The target is the lactose/cellobiose-specific IIA subunit of a PTS system from Bacilli: MEERIFEIIIHGGNARGMAYEALEKARAGEYEEVERLLAECKSEMTLAHNTQTKLVQDEIRGDEIKISLLLIHAQDQLMTAMAEQTLILQMIDMQKEINLLKK

The starting binder is an antibody Fv: VH: QVQLVQSGAEVKKPGASVKVSCKASGYTSRPYFINWMRQAPGQGLEWMGWILNLDGYTTYADKFQGRVTFTLDTSISTAYMELSRLRSDDTAVYYCARFEITGGVPSPDRMIWGQGTLVTVSS VL: DVVMTQSPLSLPVTLGQPASISCRSSQSLVNDYGYNILHWYLQKPGQSPQLLIYLASNRASGVPDRFSGSGSGTDFTLKISRVEAEDVGVYYCMQAGILTVTFGQGTKLEIK

Here is the predicted structure of the unmutated complex.
Amino acid sequence: MEERIFEIIIHGGNARGMAYEALEKARAGEYEEVERLLAECKSEMTLAHNTQTKLVQDEIRGDEIKISLLLIHAQDQLMTAMAEQTLILQMIDMQKEINLLKK
Amino acid sequence: QVQLVQSGAEVKKPGASVKVSCKASGYTSRPYFINWMRQAPGQGLEWMGWILNLDGYTTYADKFQGRVTFTLDTSISTAYMELSRLRSDDTAVYYCARFEITGGVPSPDRMIWGQGTLVTVSS
Amino acid sequence: DVVMTQSPLSLPVTLGQPASISCRSSQSLVNDYGYNILHWYLQKPGQSPQLLIYLASNRASGVPDRFSGSGSGTDFTLKISRVEAEDVGVYYCMQAGILTVTFGQGTKLEIK
């Protein structure tokens, strides 16, 4: 249980960090690195979702899931990471347009 | 490239406390663990626990629970290990190491060790 | 809770000859993604441990190809095809799970 909670925290945090790194690279015009970081971000987000899905499947099968503040924190970190990723993708598109207009 | 630089050697008396610092060069927006290990003279490596840079979660090995405290100051990229109620058998070199866990594609450059800090406990 | 057991604990070797070090874990080290989370370190006298092999079989950057790792699950082996003088030190296997890290006892390699 605790291992799965920390898996969600780590993979969600990796995904969030990679998304912000990709935005920095977009500002610098390093678009191949943007694509690499976004692919890694998607992979990490998928791993976080897979871990969350395993917990839900265990609960549906009748396993008792211990609700803790740490589990709730892991879930809200994952949800905010997903929201930030979505917004960052839009910001990267906008940054590409800005870069074209400047040069 | 990230490097971990630890504070200098210390000499302590039994019953005192010691606080070892571990400063990382460079910034990262990704979560990472700072692990603490020690090695008594002529002995093997012993894991003491870790602190996660995200919200300061900690895990302590059972042997050290109640005597060790890890803290992290992210503003200066510095982790601290404080060991209290020192005994002579706490004499050791103390290491910090940054271990990162990513999906199924770990990177060896994310397993970085500090240079070690000798702590001597003597009467 | 994971126990790592190395053998031998002392390994005198003639220069130029092969060496082999075994590491056994009390639990499988295969993670959910199929990787063996088992690493090998060399600690030369007076130095911090340095990474040799990661994920059971991958050489770290700058590590000579005379070093190789193999194994899966609970049984792992580090091999040196031809021991050189610079290989002297203590070799550790290490498991690095999310919750805990565990080292083997160490194998002291010496030239006889």

Numbering is sequential along each chain and follows no antibody scheme. Binder residues carry VH or VL; all others belong to the target.

The site is helical. Hydrophobic side chains, including F6, I10, M18, L47 and L70, lie among polar ones such as N14 and H73 and many glutamates. Every structure and outcome here is a model-based prediction, untested by experiment.

## Variant 1

VH S29->Y replaces a CDR-H1 serine that hydrogen-bonds to E21 and the backbone of G17. Of the two, starting design and variant, the better predicted binder is the variant, which becomes the working design.

The tyrosine gives up both bonds but lies against G17, Y20, E21 and E24, and hydrogen-bonds to E24. Glycine leaves room on a helix surface, and covering that space with a ring probably outweighs the lost bonds.

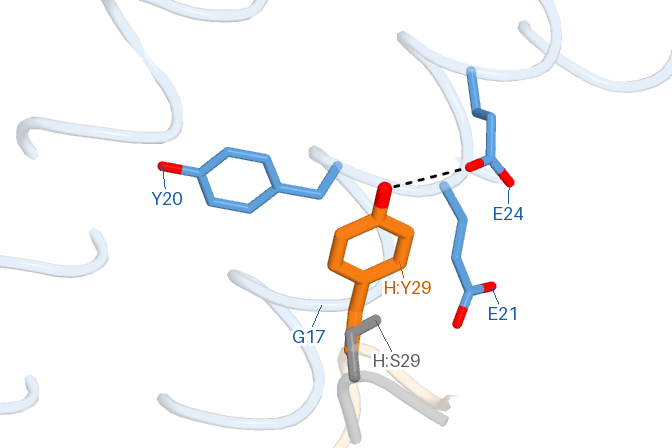
VH S29->Y, with the old side chain gray, the new one orange, and target G17, Y20, E21 and E24 blue. Here and below, any dashes link polar atoms that lie close in one sampled model; the text follows the consensus of the predictions, so the two can differ.

## Variant 2

VH P31->G/VL I98->D/VL L99->N alters three nonpolar contacts. The CDR-H1 proline rests on I10, G13 and N14; in CDR-L3, the isoleucine meets F6 and E7, and the leucine E2, E3 and F6. The modelled interaction loses much of its strength against the working design.

No reliable binding arrangement emerges, so there are no new contacts to interpret. A looser loop, lost hydrophobic surface and an aspartate near E7 could each contribute.

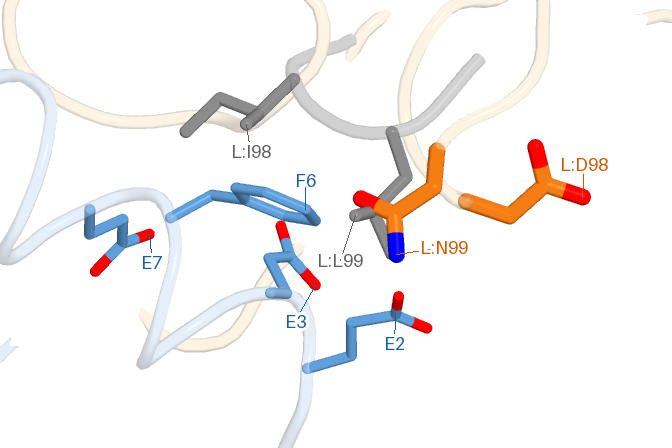
VL I98->D/VL L99->N with target E2, E3, F6 and E7.

## Variant 3

VH Y29->W/VL D32->S/VL L99->Y changes the tyrosine over G17, a CDR-L1 aspartate that pairs with K54 but sits near E7, and the leucine beside F6. With these in place, the target is predicted to be engaged worse than by the working design.

Tryptophan reproduces the tyrosine's contacts, while serine loses the salt bridge. VL Y99 touches F6 and hydrogen-bonds to E2 but leaves E3, and neighboring VL I98 loses E7. The cost may therefore lie in VL, though no mutation is isolated.

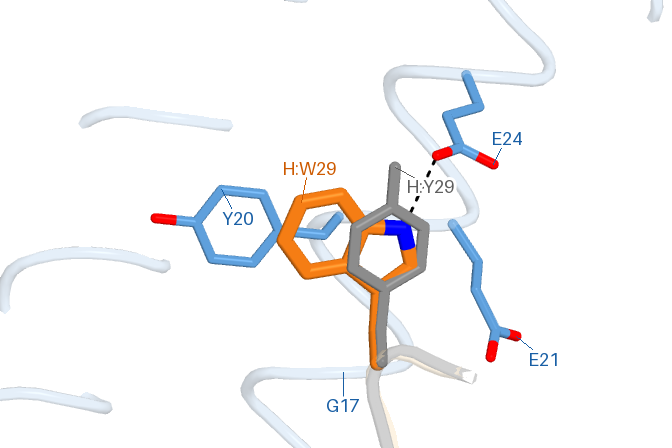
VH Y29->W with target G17, Y20, E21 and E24.

## Variant 4

VH F33->V shrinks a CDR-H1 side chain that leans on I10. Swapped into the working design, it impairs predicted binding.

Valine makes no lasting contact, and although VH I101 now reaches I10, VL D32 loses its salt bridge to K54. Valine is hydrophobic but seems too short to replace the ring.

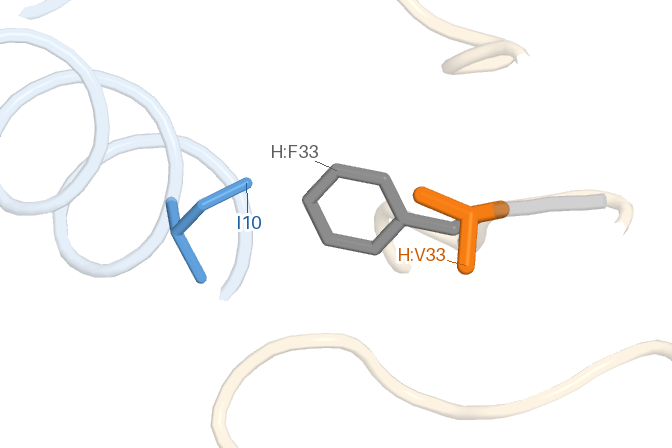
VH F33->V beside target I10.

## Variant 5

VH L54->D/VH D55->Y/VH E100->Q spans two loops. In CDR-H2, the leucine only grazes I9 and R16, and the aspartate hydrogen-bonds to H73; the CDR-H3 glutamate has no stable contact. The variant is modelled as an improved binder, and all three mutations enter the working design.

VH D54 touches I9 and takes over the bond to H73, while VH Y55 lies against that histidine. Giving H73 both a polar partner and an aromatic neighbor may help. So may removing a charge near an acidic target, although VH Q100 still makes no stable contact. The credit cannot be divided.

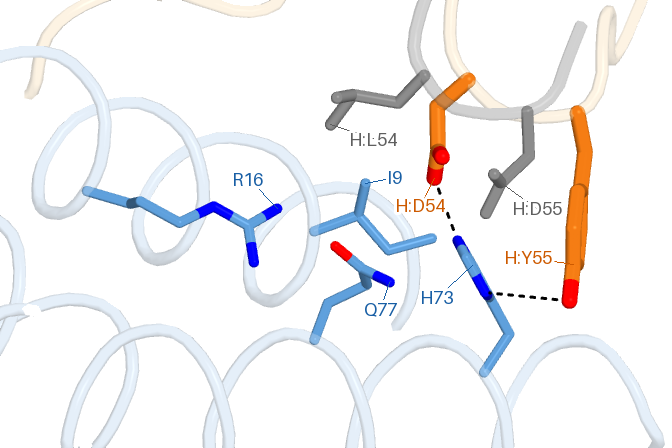
VH L54->D/VH D55->Y with target I9, R16, H73 and Q77.

## Variant 6

VH L52->I/VH G104->R/VL L99->H changes a CDR-H2 leucine on F6 and I10, a CDR-H3 glycine that brushes E44, and the leucine on E3 and F6. Of the two designs, the working design is by far the better predicted binder.

The Fv shifts on the target. Isoleucine and histidine make only glancing contacts, neither with F6, arginine finds no steady partner, and VL I98 loses E7. Uncovering F6 is a plausible cause, as is replacing a flexible glycine.

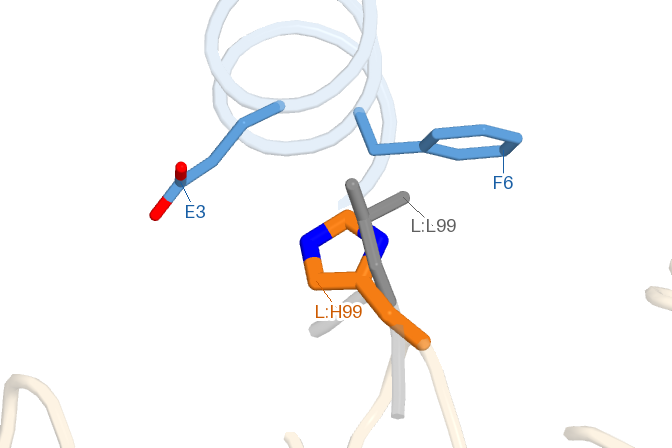
VL L99->H with target E3 and F6.

## Variant 7

VH R30->K exchanges the CDR-H1 arginine that lies along M18 and forms a salt bridge with E21. The computed interaction is far weaker than the working design's.

Lysine touches N14 and M18, but the salt bridge is gone. Positive charge alone appears insufficient: arginine's longer reach and broad guanidinium group are probably needed to meet E21.

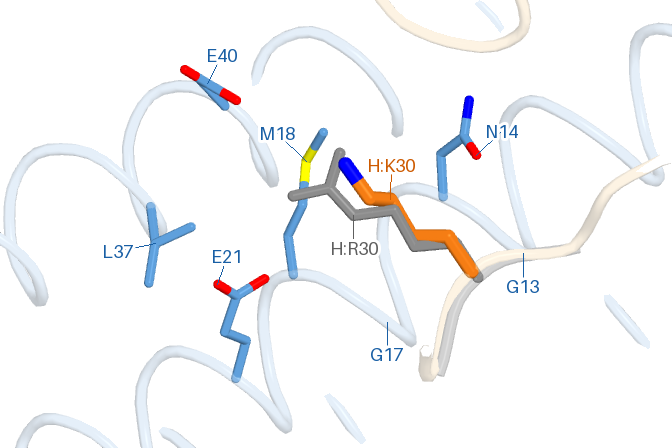
VH R30->K amid target residues including N14, M18, E21 and E40.

## Variant 8

VH F33->N puts a small amide in place of the ring on I10. With it, the target is expected to be engaged far worse than by the working design.

Asparagine hardly reaches I10, and new contacts from VH R30 to G17 and VH V105 to E40 do not compensate. Read alongside valine, this suggests that the position needs both size and hydrophobicity.

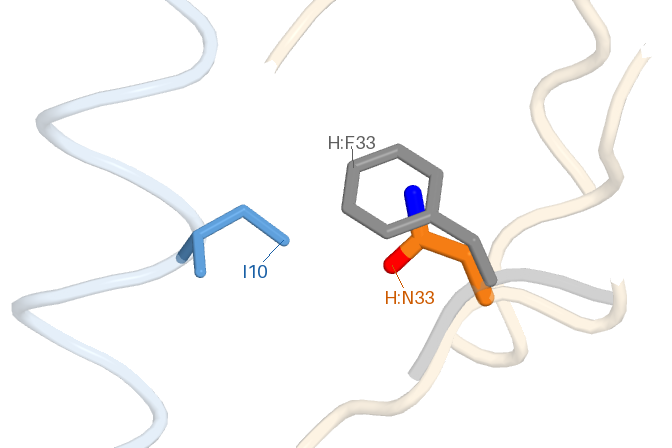
VH F33->N beside target I10.

## Variant 9

VH Y29->F/VH W50->V/VL Y33->I alters three aromatics: the tyrosine bonded to E24, a CDR-H2 tryptophan on F6, and a CDR-L1 tyrosine that touches L47 and hydrogen-bonds to T51. Introduced into the working design, the mutations severely impair predicted binding.

VH F29 and VH V50 lose steady contact, and VL I33 keeps only L47. The Fv repositions, forming new polar links to E2, N14 and E21. These apparently cannot replace the lost packing and hydroxyl bonds, but no single mutation can be blamed.

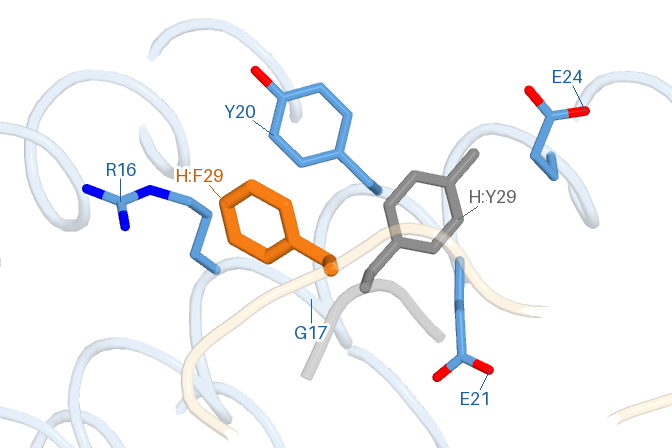
VH Y29->F with target R16, G17, Y20, E21 and E24.

## Variant 10

VH D54->Y replaces the aspartate that touches I9 and hydrogen-bonds to H73. The variant is modelled as roughly equivalent to the working design, which keeps its aspartate.

Tyrosine makes no stable contact, so the H73 bond seems to add little overall. A hydrogen bond often only repays the cost of taking its partners out of water.

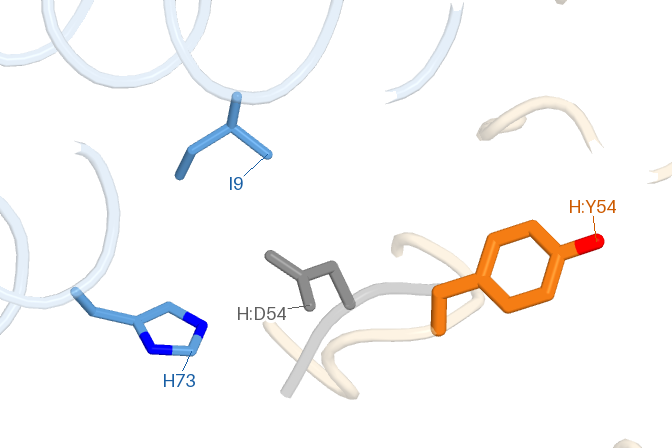
VH D54->Y with target I9 and H73.

## Variant 11

VH R30->T shortens and neutralizes the residue that meets M18 and E21. Between this variant and the working design, the prediction strongly favors the working design.

Threonine touches only N14, losing both the packing and the salt bridge. Lysine also loses that bridge, which points to it as an important part of arginine's contribution.

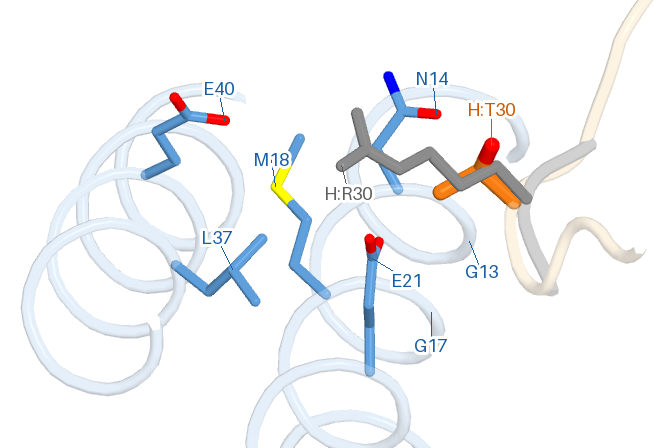
VH R30->T amid target residues including N14, M18, E21 and E40.

## Variant 12

VL Y33->F removes the hydroxyl from the tyrosine that rests on L47 and bonds to T51. The predicted interaction loses strength against the working design.

The ring stays on L47, but the hydrogen bond disappears. So small a change makes a good case that the hydroxyl itself is useful.

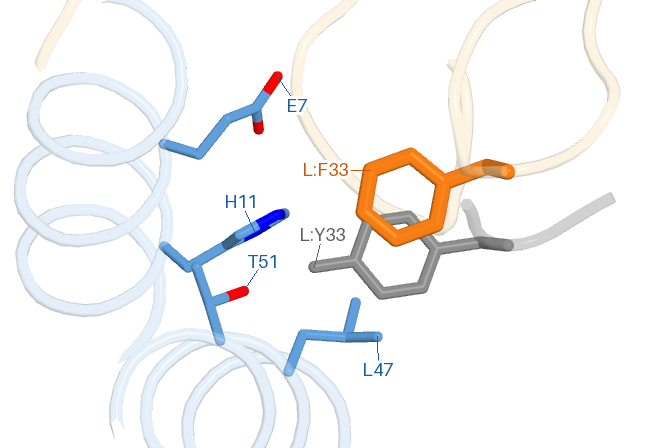
VL Y33->F with target E7, H11, L47 and T51.

## Variant 13

VH P31->M puts a long, flexible side chain where proline fits against I10, G13 and N14. With methionine, modelled engagement is far worse than with the working design.

Methionine still touches I10 and G13, its backbone bonds to N14, and elsewhere VH Y55 gains a bond to Q77. The contacts do not explain the drop. Proline may be holding CDR-H1 in a shape that suits the helix.

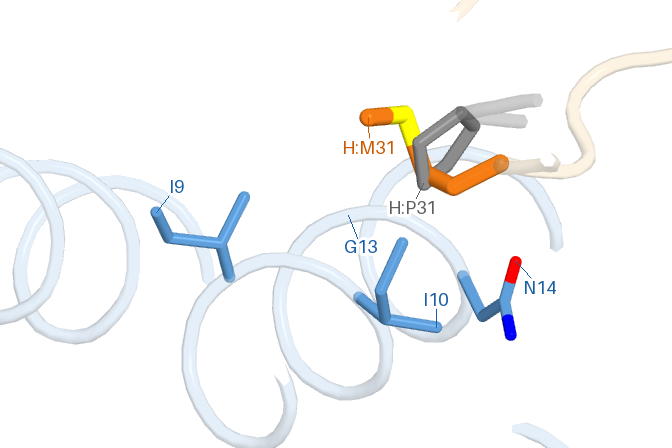
VH P31->M with target I9, I10, G13 and N14.

## Variant 14

VH F33->L/VH D54->F/VH S107->N changes the ring on I10, the aspartate at I9 and H73, and a CDR-H3 serine without stable contact. Placed in the working design, the set weakens predicted binding.

None of the new residues holds a contact. VH Y29 also loses E24 and VH P31 loses I10, suggesting a disturbed CDR-H1. That fits the other replacements of VH F33, although its effect is not isolated here.

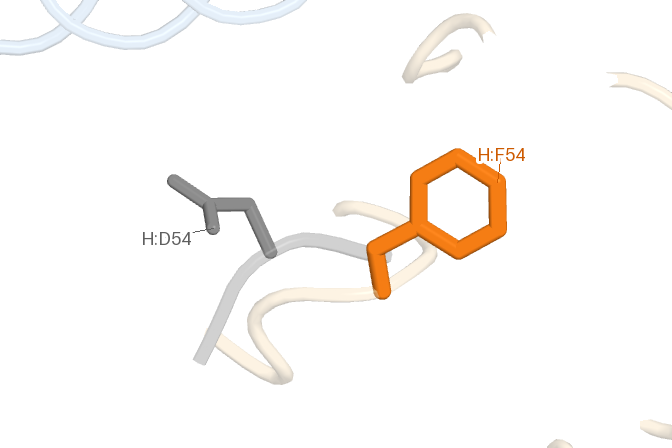
VH D54->F, with the old binder overlaid on the new pose and no target residue near enough to draw.

## Variant 15

VH I101->Y enlarges a CDR-H3 residue whose backbone hydrogen-bonds to N14. The variant is predicted to be an improved binder and becomes the working design.

Tyrosine keeps the same backbone bond and adds no steady contact, so the contacts leave the gain unexplained. The ring might help stabilize the loop.

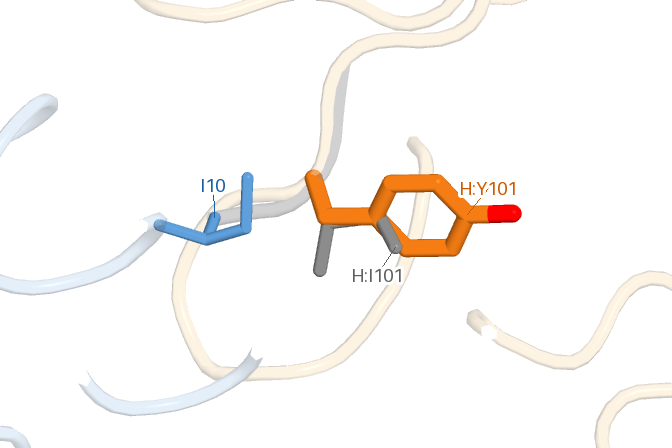
VH I101->Y near target I10.

## Variant 16

VH T102->Q lengthens a CDR-H3 residue that only skims N14, M18 and E44. Neither the variant nor the working design is clearly the better predicted binder, so threonine stays.

Glutamine reaches M18 and hydrogen-bonds to E40, and VL Y33 gains packing against H11. The cost of ordering and desolvating a flexible amide may cancel these additions.

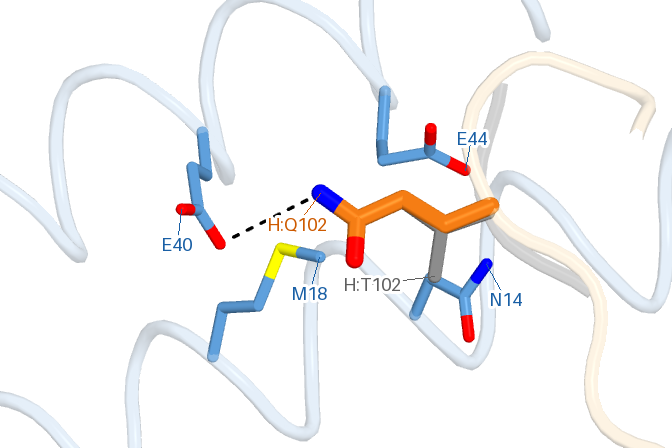
VH T102->Q with target N14, M18, E40 and E44.

## Variant 17

VH Y57->N removes a CDR-H2 ring that touches F6, L70 and H73. The computed interaction keeps about the strength of the working design, which retains tyrosine.

Asparagine contacts only F6. The ring's contacts with L70 and H73 therefore seem dispensable.

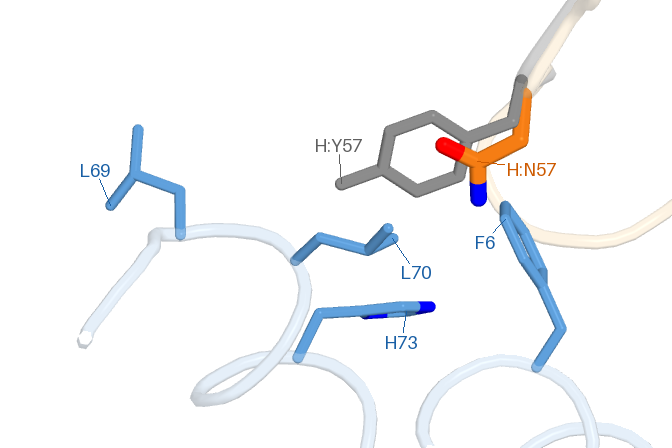
VH Y57->N with target F6, L69, L70 and H73.

## Variant 18

VH G103->D adds a carboxylate to a CDR-H3 position whose backbone hydrogen-bonds to E44. With it in place, the target is predicted to be engaged worse than by the working design.

The backbone bond survives, but the aspartate sits close to E44, and VH R30 loses a salt bridge that it makes with E40 in the working design. Repulsion at this acidic patch is the likely reason.

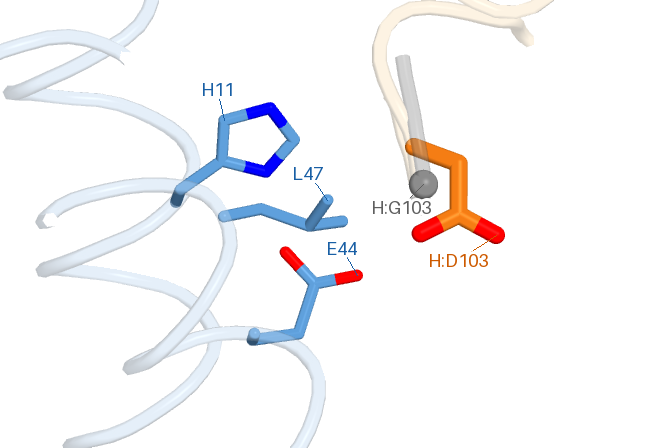
VH G103->D with target H11, E44 and L47.

## The design and its site

The best design overall carries VH S29->Y/VH L54->D/VH D55->Y/VH E100->Q/VH I101->Y. It is predicted to bind far better than the starting Fv, through a confidently modelled interface.

Its sequence is: VH: QVQLVQSGAEVKKPGASVKVSCKASGYTYRPYFINWMRQAPGQGLEWMGWILNDYGYTTYADKFQGRVTFTLDTSISTAYMELSRLRSDDTAVYYCARFQYTGGVPSPDRMIWGQGTLVTVSS VL: DVVMTQSPLSLPVTLGQPASISCRSSQSLVNDYGYNILHWYLQKPGQSPQLLIYLASNRASGVPDRFSGSGSGTDFTLKISRVEAEDVGVYYCMQAGILTVTFGQGTKLEIK

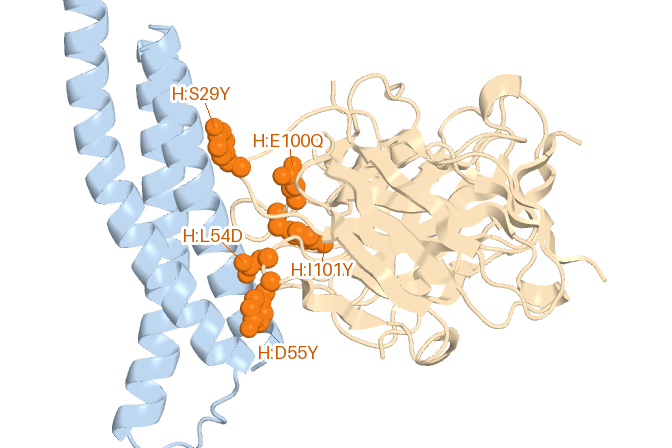
The whole final complex, with the target pale blue, the binder pale orange, and side chains that differ from the start as orange spheres.

The predictions favor an interface built around CDR-H1: tyrosine at VH 29 over G17, arginine at VH 30 reaching E21 and E40, proline at VH 31, and phenylalanine at VH 33 against I10. They also favor tyrosine at VH 101 and at VL 33, whose hydroxyl finds T51 or, in the final model, H11. Hydrophobic cover for F6 from VH W50, VH L52 and VL L99 looks worth keeping, though these residues change only in combinations.

VH D54, VH Y55 and VH Q100 are favored as a set, while VH 54, VH 57 and VH 102 each tolerate the single substitution tried. The predictions argue against shrinking VH F33, replacing VH P31, exchanging VH R30 even for lysine, or placing a negative charge beside E44.